A minibinder against cytochrome C554

A methionine in a long, glycine-rich loop is the landmark of this site on cytochrome C554 from Geobacteraceae. It sits among other greasy side chains and several acidic ones, next to a short helix. The binder is a 91-residue protein that presents a beta sheet to this surface. All structures and outcomes here are computed rather than measured, so real binding may differ.

Target sequence: MVKRAACLTAAFLLAMAVHAQSGYSQPAADEYAGVETCAGCHEELVAGWKTTRHAKAFATLQKKHQETLGHCLKCHVTGFEKEGGFMDGELTPHLAGVQCEVCHGAAAAHAANPDSKKGLVARPGEDTCRECHTKGQDPKFDFHNKKLLVHGAAKKGGK

Starting binder: MVKEEEVEIKSARIFKLKGYDVLRIITDDRVLIFKKEDGEWKLLRIYYSNKDIKGYYAELEIKGDKVKVIVDTYYEGKLIERTIYRGKLKN

Structure prediction before any mutation:
């Protein structure tokens, strides 16, 4: 309901955007929504994730003054260099940290139309984790055990 | 002596974010973010892939759909490298 009521408000804004020749429309399939949007339907999972080291990953770079290194940044934020992904802590703070969409795929389209799961990965495999947890960066990474930690204390929640 | 090289831009796109025009330029070794303030493009951020950079200066020129960025890289106060990025805006 709230998202549909916002659509009525967005319809007014869309009319204004059309007058300004804005390309703003429905989110692209590969566009990132950010974790607070996920919380609207997945509240307990997001609450658990917020306690994890993935949630704090961008702050960790800032503390070490390394947030301007692209190689570091790509594994500490969501969607770096990707369409609609993280650009800067000031411009796109809502994509800081290693969020749901890093593992499950970009989900702005899913958030706008929950019946669609196009582009989403329900159960990410080890290869997804290994994009950042390489043998050089994390020699002690054990996929089987570490995958149990990514949602924090969130309950099984049926999926 | 200053090294000078020309590099092709992989992607140059303008976005609207938080009411600003934002230009993102992606190259093989950098991502540059410019924000348009008061009619002028101002460098907001440069991301570097492999080096601990002590200082840089960037100038942006856009003519039609053609984009040129000159990045001057400084080490210990001396200009050591000039990189010229060229490409086109993507719709």
């Amino acid at each position: 309901m709230v998202k549909r009521a916002a659509c009525l408000t967005a319809a007014f804004l869309l009319a204004m955007a059309v007058h300004a020749q804005s390309g703003y429309s429905q989110p692209a399939a590969d566009e990132y929504a950010g974790v607070e949007t996920c919380a609207g339907c997945h509240e307990e999972l997001v609450a658990g994730w917020k306690t994890t080291r993935h949630a704090k990953a961008f702050a960790t770079l800032q503390k070490k003054h390394q947030e301007t290194l692209g190689h570091c940044l790509k594994c500490h934020v969501t969607g770096f260099e990707k369409e609609g992904g993280f650009m800067d802590g000031e411009l796109t703070p809502h994509l800081a940290g290693v969020q749901c969409e890093v593992c499950h795929g970009a989900a702005a389209a899913h958030a706008a139309n929950p019946d669609s799961k196009k582009g989403l990965v329900a159960r990410p495999g080890e290869d997804t984790c290994r994009e950042c947890h390489t043998k050089g960066q994390d020699p002690k990474f054990d996929f089987h055990n570490k995958k149990l930690l990514v949602h924090g204390a969130a309950k099984k929640g049926g999926k | 002596m200053v090294k000078e090289e020309e590099v092709e831009i992989k992607s140059a796109r303008i976005f609207k974010l938080k009411g600003y025009d934002v230009l993102r330029i992606i190259t093989d070794d950098r991502v540059l973010i410019f924000k348009k303030e008061d009619g002028e493009w101002k460098l907001l951020r440069i991301y570097y892939s492999n080096k601990d950079i002590k200082g840089y200066y960037a100038e942006l020129e856009i003519k039609g759909d053609k984009v040129k960025v000159i990045v001057d890289t400084y080490y210990e106060g001396k200009l050591i490298e000039r990189t010229i990025y060229r490409g086109k805006l993507k719709n």

At the start, the binder's Phe15, Leu17, Arg24 and Ile33 gather around that methionine, target Met87. Binder Tyr47 lies against target Thr68, Leu73 and Phe80, while binder Arg13, Lys35 and Arg45 form salt bridges with target Glu83, Glu90 and Asp88, respectively. Every replacement below is in the binder, and each design is compared with the parent sequence, the best one so far.

1. Arg13Leu is predicted to weaken binding. Arg13, on strand 2, pairs its positive charge with target Glu83. Leucine still touches the glutamate but cannot form a salt bridge, and the binder shifts on the target. The lost charge pair is the likely cost, and the parent sequence stays.

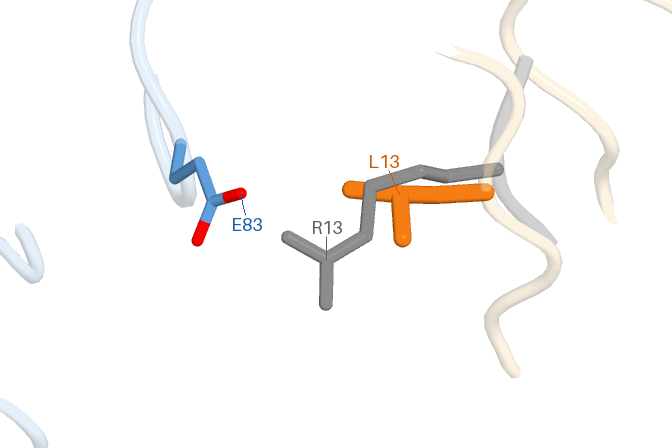
Arg13Leu beside target Glu83, with the old side chain in gray, the new one in orange and the target in blue. Only one of the repeated predictions is pictured each time, with dashes for its possible hydrogen bonds; the text follows the consensus of the predictions, so the two can differ.

2. Val31Tyr is expected to reduce affinity. On strand 4, valine rests against target Phe80 and Glu81, whereas tyrosine keeps only Phe80. The binder moves, bringing its Phe15 against target Glu83. The ring may be too bulky for this spot, so valine remains.

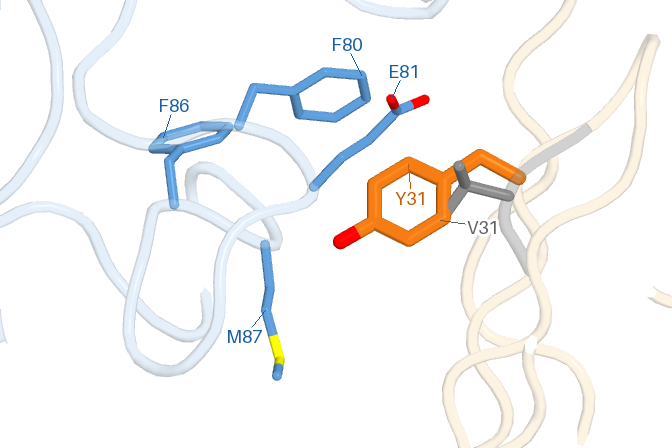
Val31Tyr with target Phe80, Glu81, Phe86 and Met87.

3. With Lys35His, binding is predicted to weaken. The strand 4 lysine forms a salt bridge with target Glu90. Histidine, shorter and mostly neutral, finds no lasting partner, and the pose changes. Reach and charge probably both matter, and Lys35 is retained.

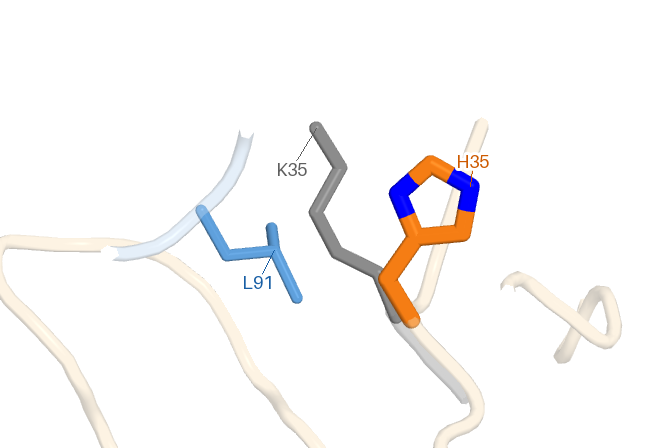
Lys35His near target Leu91, with the old binder superimposed on the new pose.

4. Phe15Tyr is expected to enhance affinity. Phenylalanine on strand 2 contacts only target Met87. Tyrosine preserves that contact, settles against target Gly84 and hydrogen-bonds to its backbone, which glycine leaves unusually accessible. As the binder repositions, its Lys18 meets target Leu91 and Pro93, while its Leu44 leaves Leu91 and its Arg45 loses the bridge to Asp88. The added hydroxyl appears worth the trade, and this design becomes the parent sequence.

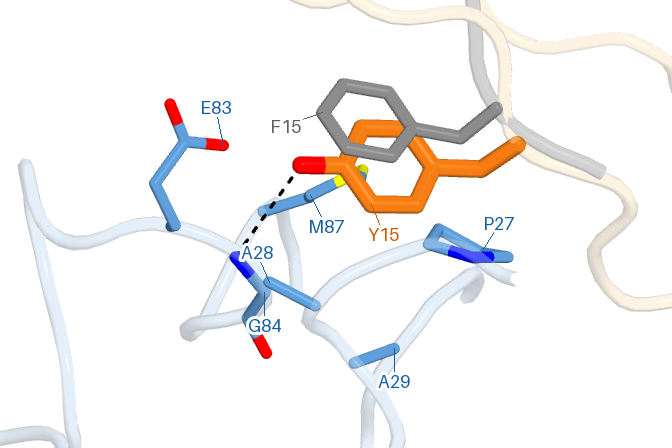
Phe15Tyr with target residues including Glu83, Gly84 and Met87.

5. Together, Tyr48Asn/Ser49Leu/Tyr56Glu are predicted to strengthen binding. Position 48, on strand 5, bonds backbone to backbone with target His71 with either side chain. In the following loop, Ser49 hydrogen-bonds to target Lys74 and Glu81, whereas leucine lies against Phe80 and Glu81. Position 56, on strand 6, has no steady target contact before or after, and binder Asp52 loses touch with target Leu69. Covering Phe80 is a plausible source of the gain, but no replacement is tested alone. All three carry forward.

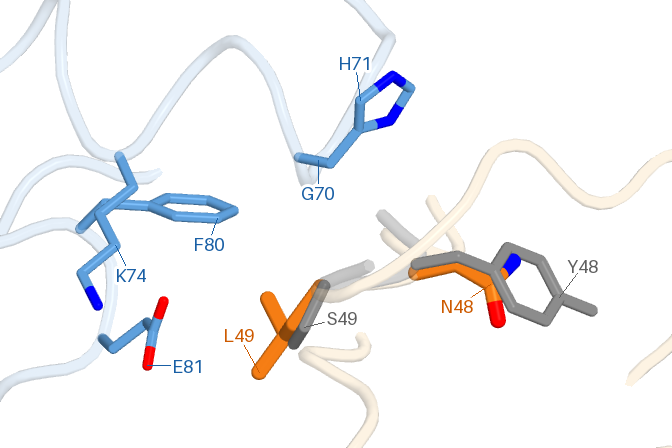
Ser49Leu and Tyr48Asn with target Gly70, His71, Lys74, Phe80 and Glu81.

6. Tyr15Phe is expected to reduce affinity sharply. Removing the hydroxyl leaves the ring on target Met87 but eliminates both the hydrogen bond and the packing at Gly84. Gains elsewhere, including a salt bridge from binder Arg24 to target Glu83, do not compensate. This reversal supports the reading of design 4, and tyrosine stays.

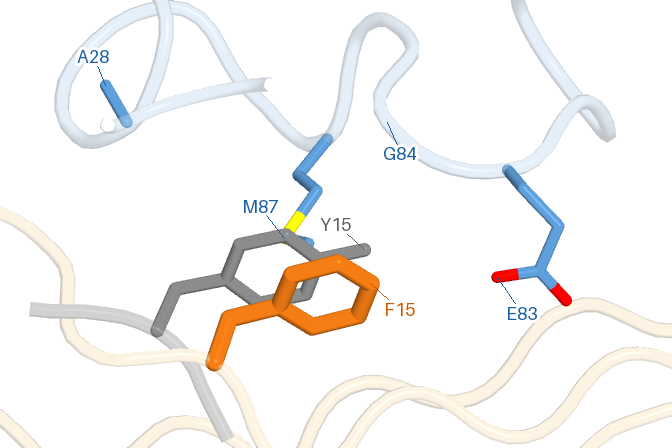
Tyr15Phe with target Ala28, Glu83, Gly84 and Met87.

7. Arg13Ser/Ile33Trp/Tyr47His is predicted to weaken binding greatly. In the parent sequence, Arg13 bridges target Glu31 and Glu83; serine only grazes Glu83. Tryptophan on strand 4 adds target Phe80 to the existing Met87 contact. Histidine on strand 5 keeps most of Tyr47's partners, losing target Gly70 but gaining a hydrogen bond to the Thr68 backbone. Binder Tyr15 also loses its bond to Gly84 and its contact with Met87. That disruption and the missing salt bridges could each contribute, and none of the three is kept.

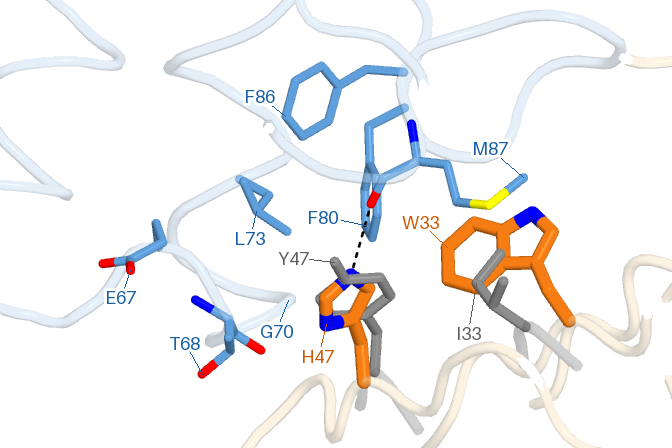
Tyr47His and Ile33Trp with target residues including Thr68, Leu73, Phe80 and Met87.

8. Lys16Val is expected to leave affinity about the same. This strand 2 lysine touches target Tyr24, outside the main site. Valine touches both Tyr24 and Ser25, but these peripheral contacts seem to count for little. The parent sequence stands.

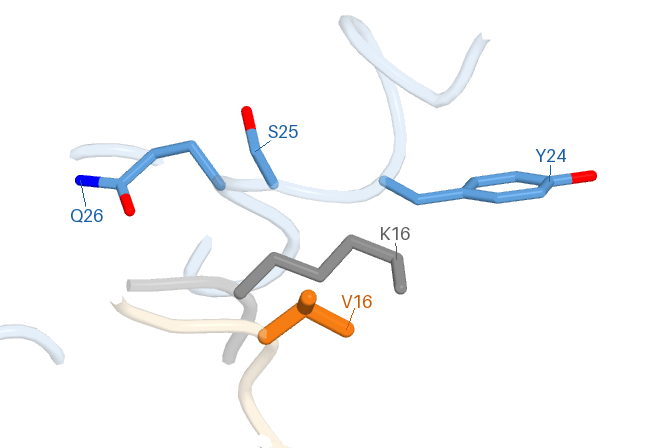
Lys16Val with target Tyr24, Ser25 and Gln26.

9. Lys18Val likewise makes little difference to predicted binding. The loop lysine leans on target Leu91, while valine meets target Ser25 instead, and binder Leu17 comes away from Met87. The position appears tolerant of this exchange, but with no clear benefit, lysine stays.

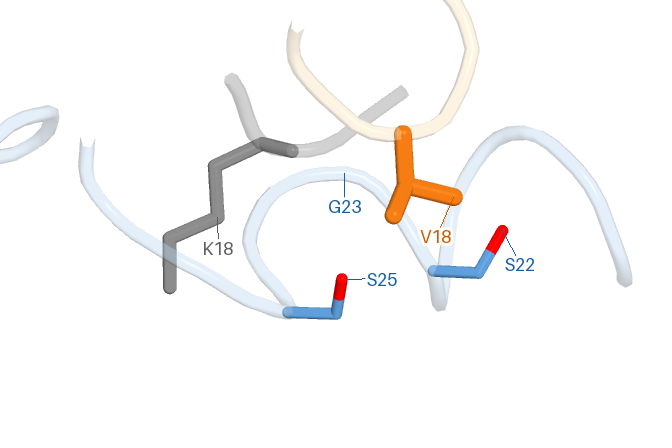
Lys18Val with target Ser22, Gly23 and Ser25, with the old binder superimposed on the new pose.

10. Tyr47Glu is expected to reduce affinity by a wide margin. Tyrosine spans target Thr68, Gly70, Leu73 and Phe80 and hydrogen-bonds to the Met87 backbone. Glutamate retains only Gly70. A charged side chain probably makes a poor cover for this largely hydrophobic patch, and new hydrogen bonds from binder Arg24 and Asn50 fail to rescue it. Tyr47 remains.

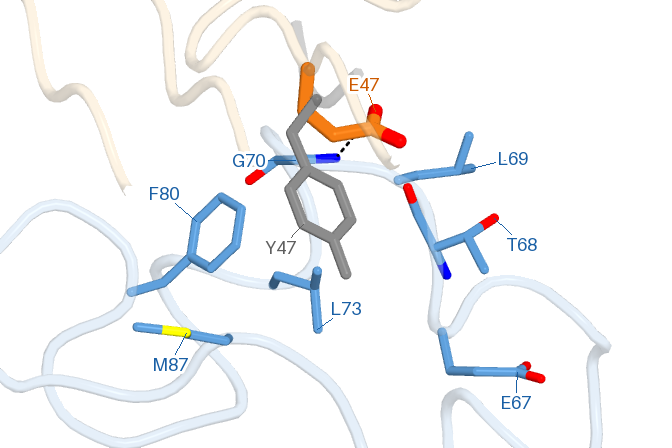
Tyr47Glu with target residues including Thr68, Gly70, Leu73, Phe80 and Met87.

11. For Arg13Trp, the prediction is weaker binding. Tryptophan lies against target Gln26, Pro27 and Glu83, even hydrogen-bonding to the last, but gives up the salt bridges to Glu31 and Glu83. Together with design 1, this suggests that charge matters more here than contact area. Arginine is retained.

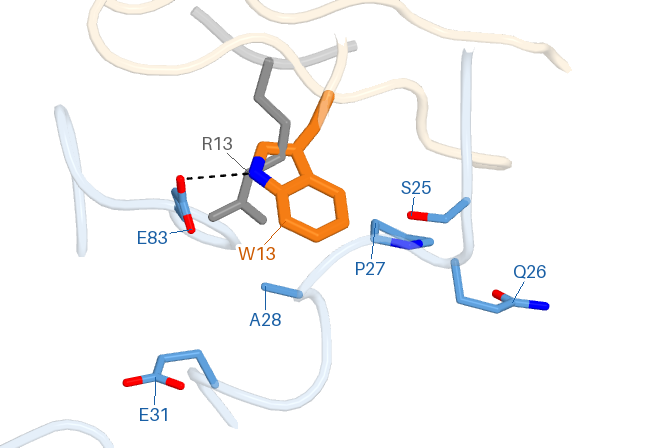
Arg13Trp with target residues including Gln26, Pro27, Glu31 and Glu83.

12. Ile33Tyr/Asn48Asp/Lys90Arg is predicted to weaken binding substantially. Locally, little changes: position 33 still contacts target Met87, position 48 keeps its backbone bond to His71 and adds one to Gly70, and loop position 90 still bridges Glu83. Elsewhere, binder Leu17 and Arg24 both lose Met87, perhaps because the larger ring crowds them. The contacts do not clearly explain so large a drop, and the parent sequence is unchanged.

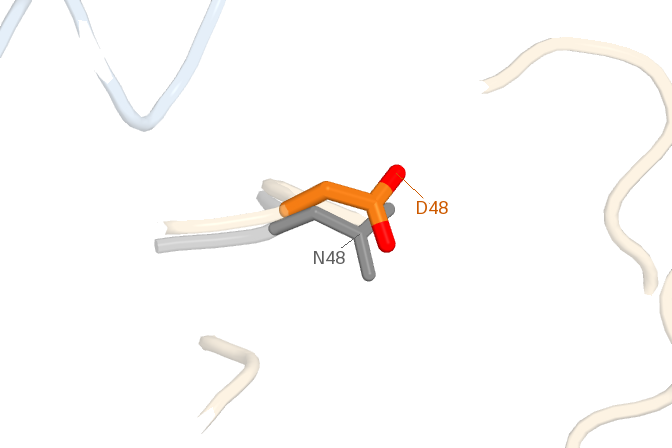
Asn48Asp, with no target residue near enough to be drawn.

13. A large reduction in affinity is expected from Lys16Thr/Tyr47His/Leu49His. Threonine loses target Tyr24, and His47 behaves as in design 7. His49 leaves target Phe80, instead touching Gly70 and hydrogen-bonding to Glu81 and the His71 backbone. Binder Tyr15 also lets go of Gly84. Both designs containing His47 lose that hydrogen bond, although neither isolates the histidine's effect. These replacements are dropped.

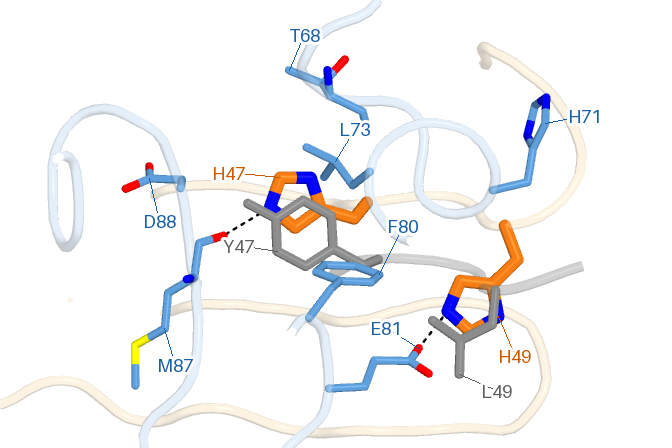
Tyr47His and Leu49His with target residues including Thr68, His71, Leu73, Phe80, Glu81 and Met87.

14. Arg24Lys is predicted to strengthen binding. On strand 3, arginine hydrogen-bonds to the backbone of target Phe80 and Lys82. Lysine keeps these partners, adds the backbone of Gly79, Gly85 and Phe86, and still lies against Met87. Its compact ammonium group probably fits among the loop's carbonyl oxygens better than arginine's broad, flat tip. Binder Lys18 also gains a bond to the target Glu90 backbone, while Arg13 loses its bridge to Glu31. This becomes the parent sequence.

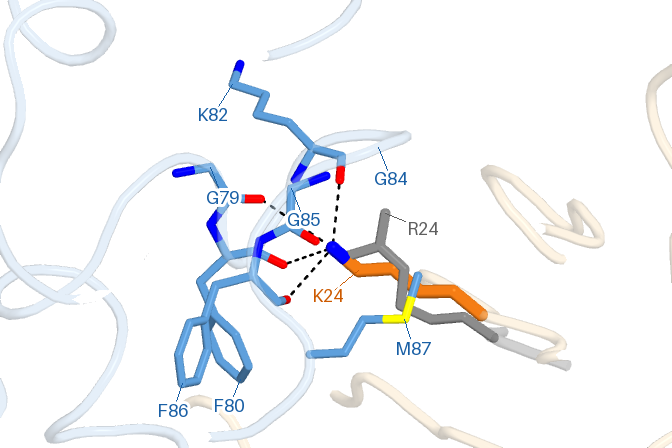
Arg24Lys with target Gly79, Phe80, Lys82, Gly84, Gly85, Phe86 and Met87.

15. Tyr15Phe/Leu49Ser/Glu56Tyr, which restores three starting residues, is expected to reduce affinity. Phenylalanine touches target Glu83, Gly84 and Met87 but cannot make the Gly84 hydrogen bond. Serine merely brushes target His71, giving up leucine's packing on Phe80 and Glu81 and its backbone bond to Lys74. Position 56 remains without a steady partner. The result agrees with designs 4 to 6, though the cost cannot be divided among the replacements, and the parent sequence stays.

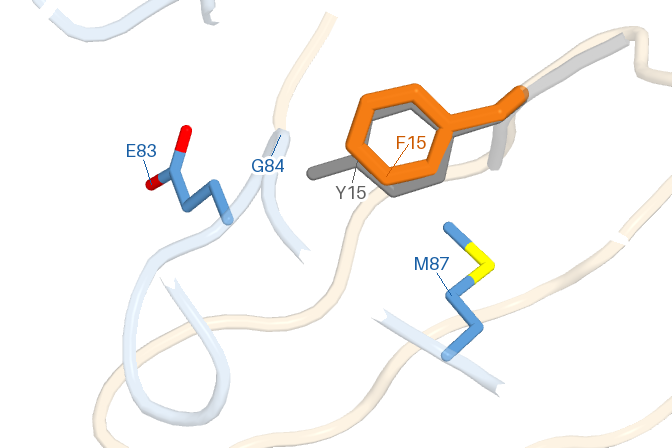
Tyr15Phe with target Glu83, Gly84 and Met87.

The best overall is design 14, carrying Phe15Tyr/Arg24Lys/Tyr48Asn/Ser49Leu/Tyr56Glu. Its interface is modelled with confidence, and it is predicted to bind far more strongly than the starting binder.

Final binder: MVKEEEVEIKSARIYKLKGYDVLKIITDDRVLIFKKEDGEWKLLRIYNLNKDIKGEYAELEIKGDKVKVIVDTYYEGKLIERTIYRGKLKN

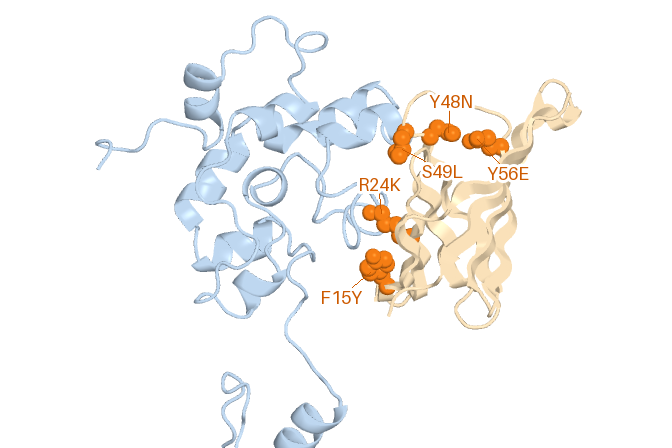
The final complex, with the target in pale blue, the binder in pale orange and side chains that differ from the start as orange spheres.

The predictions favor a binder that covers the target's hydrophobic residues while hydrogen-bonding to its exposed loop backbone. That means lysine at binder position 24 to reach into the loop, tyrosine at 15 to engage target Gly84 and Met87, and tyrosine at 47 to span Thr68, Leu73 and Phe80. Arginine at 13 supplies a positive partner for target Glu83. Compact hydrophobic side chains suit the surroundings: Val31 beside target Phe80 and, on evidence from combined replacements only, Ile33 and Leu49. Position 48 contacts the target through its backbone, while 16 and 18 tolerate valine.

The changes to avoid, by these predictions, are removing the charge at 13 or the hydroxyl at 15, placing an acid at 47 and putting a bulky ring at 31. Histidine at 35 is also disfavored in the starting pose, and histidine at 47 and aromatic residues at 33 deserve caution, since they appear only in combinations with much weaker predicted binding.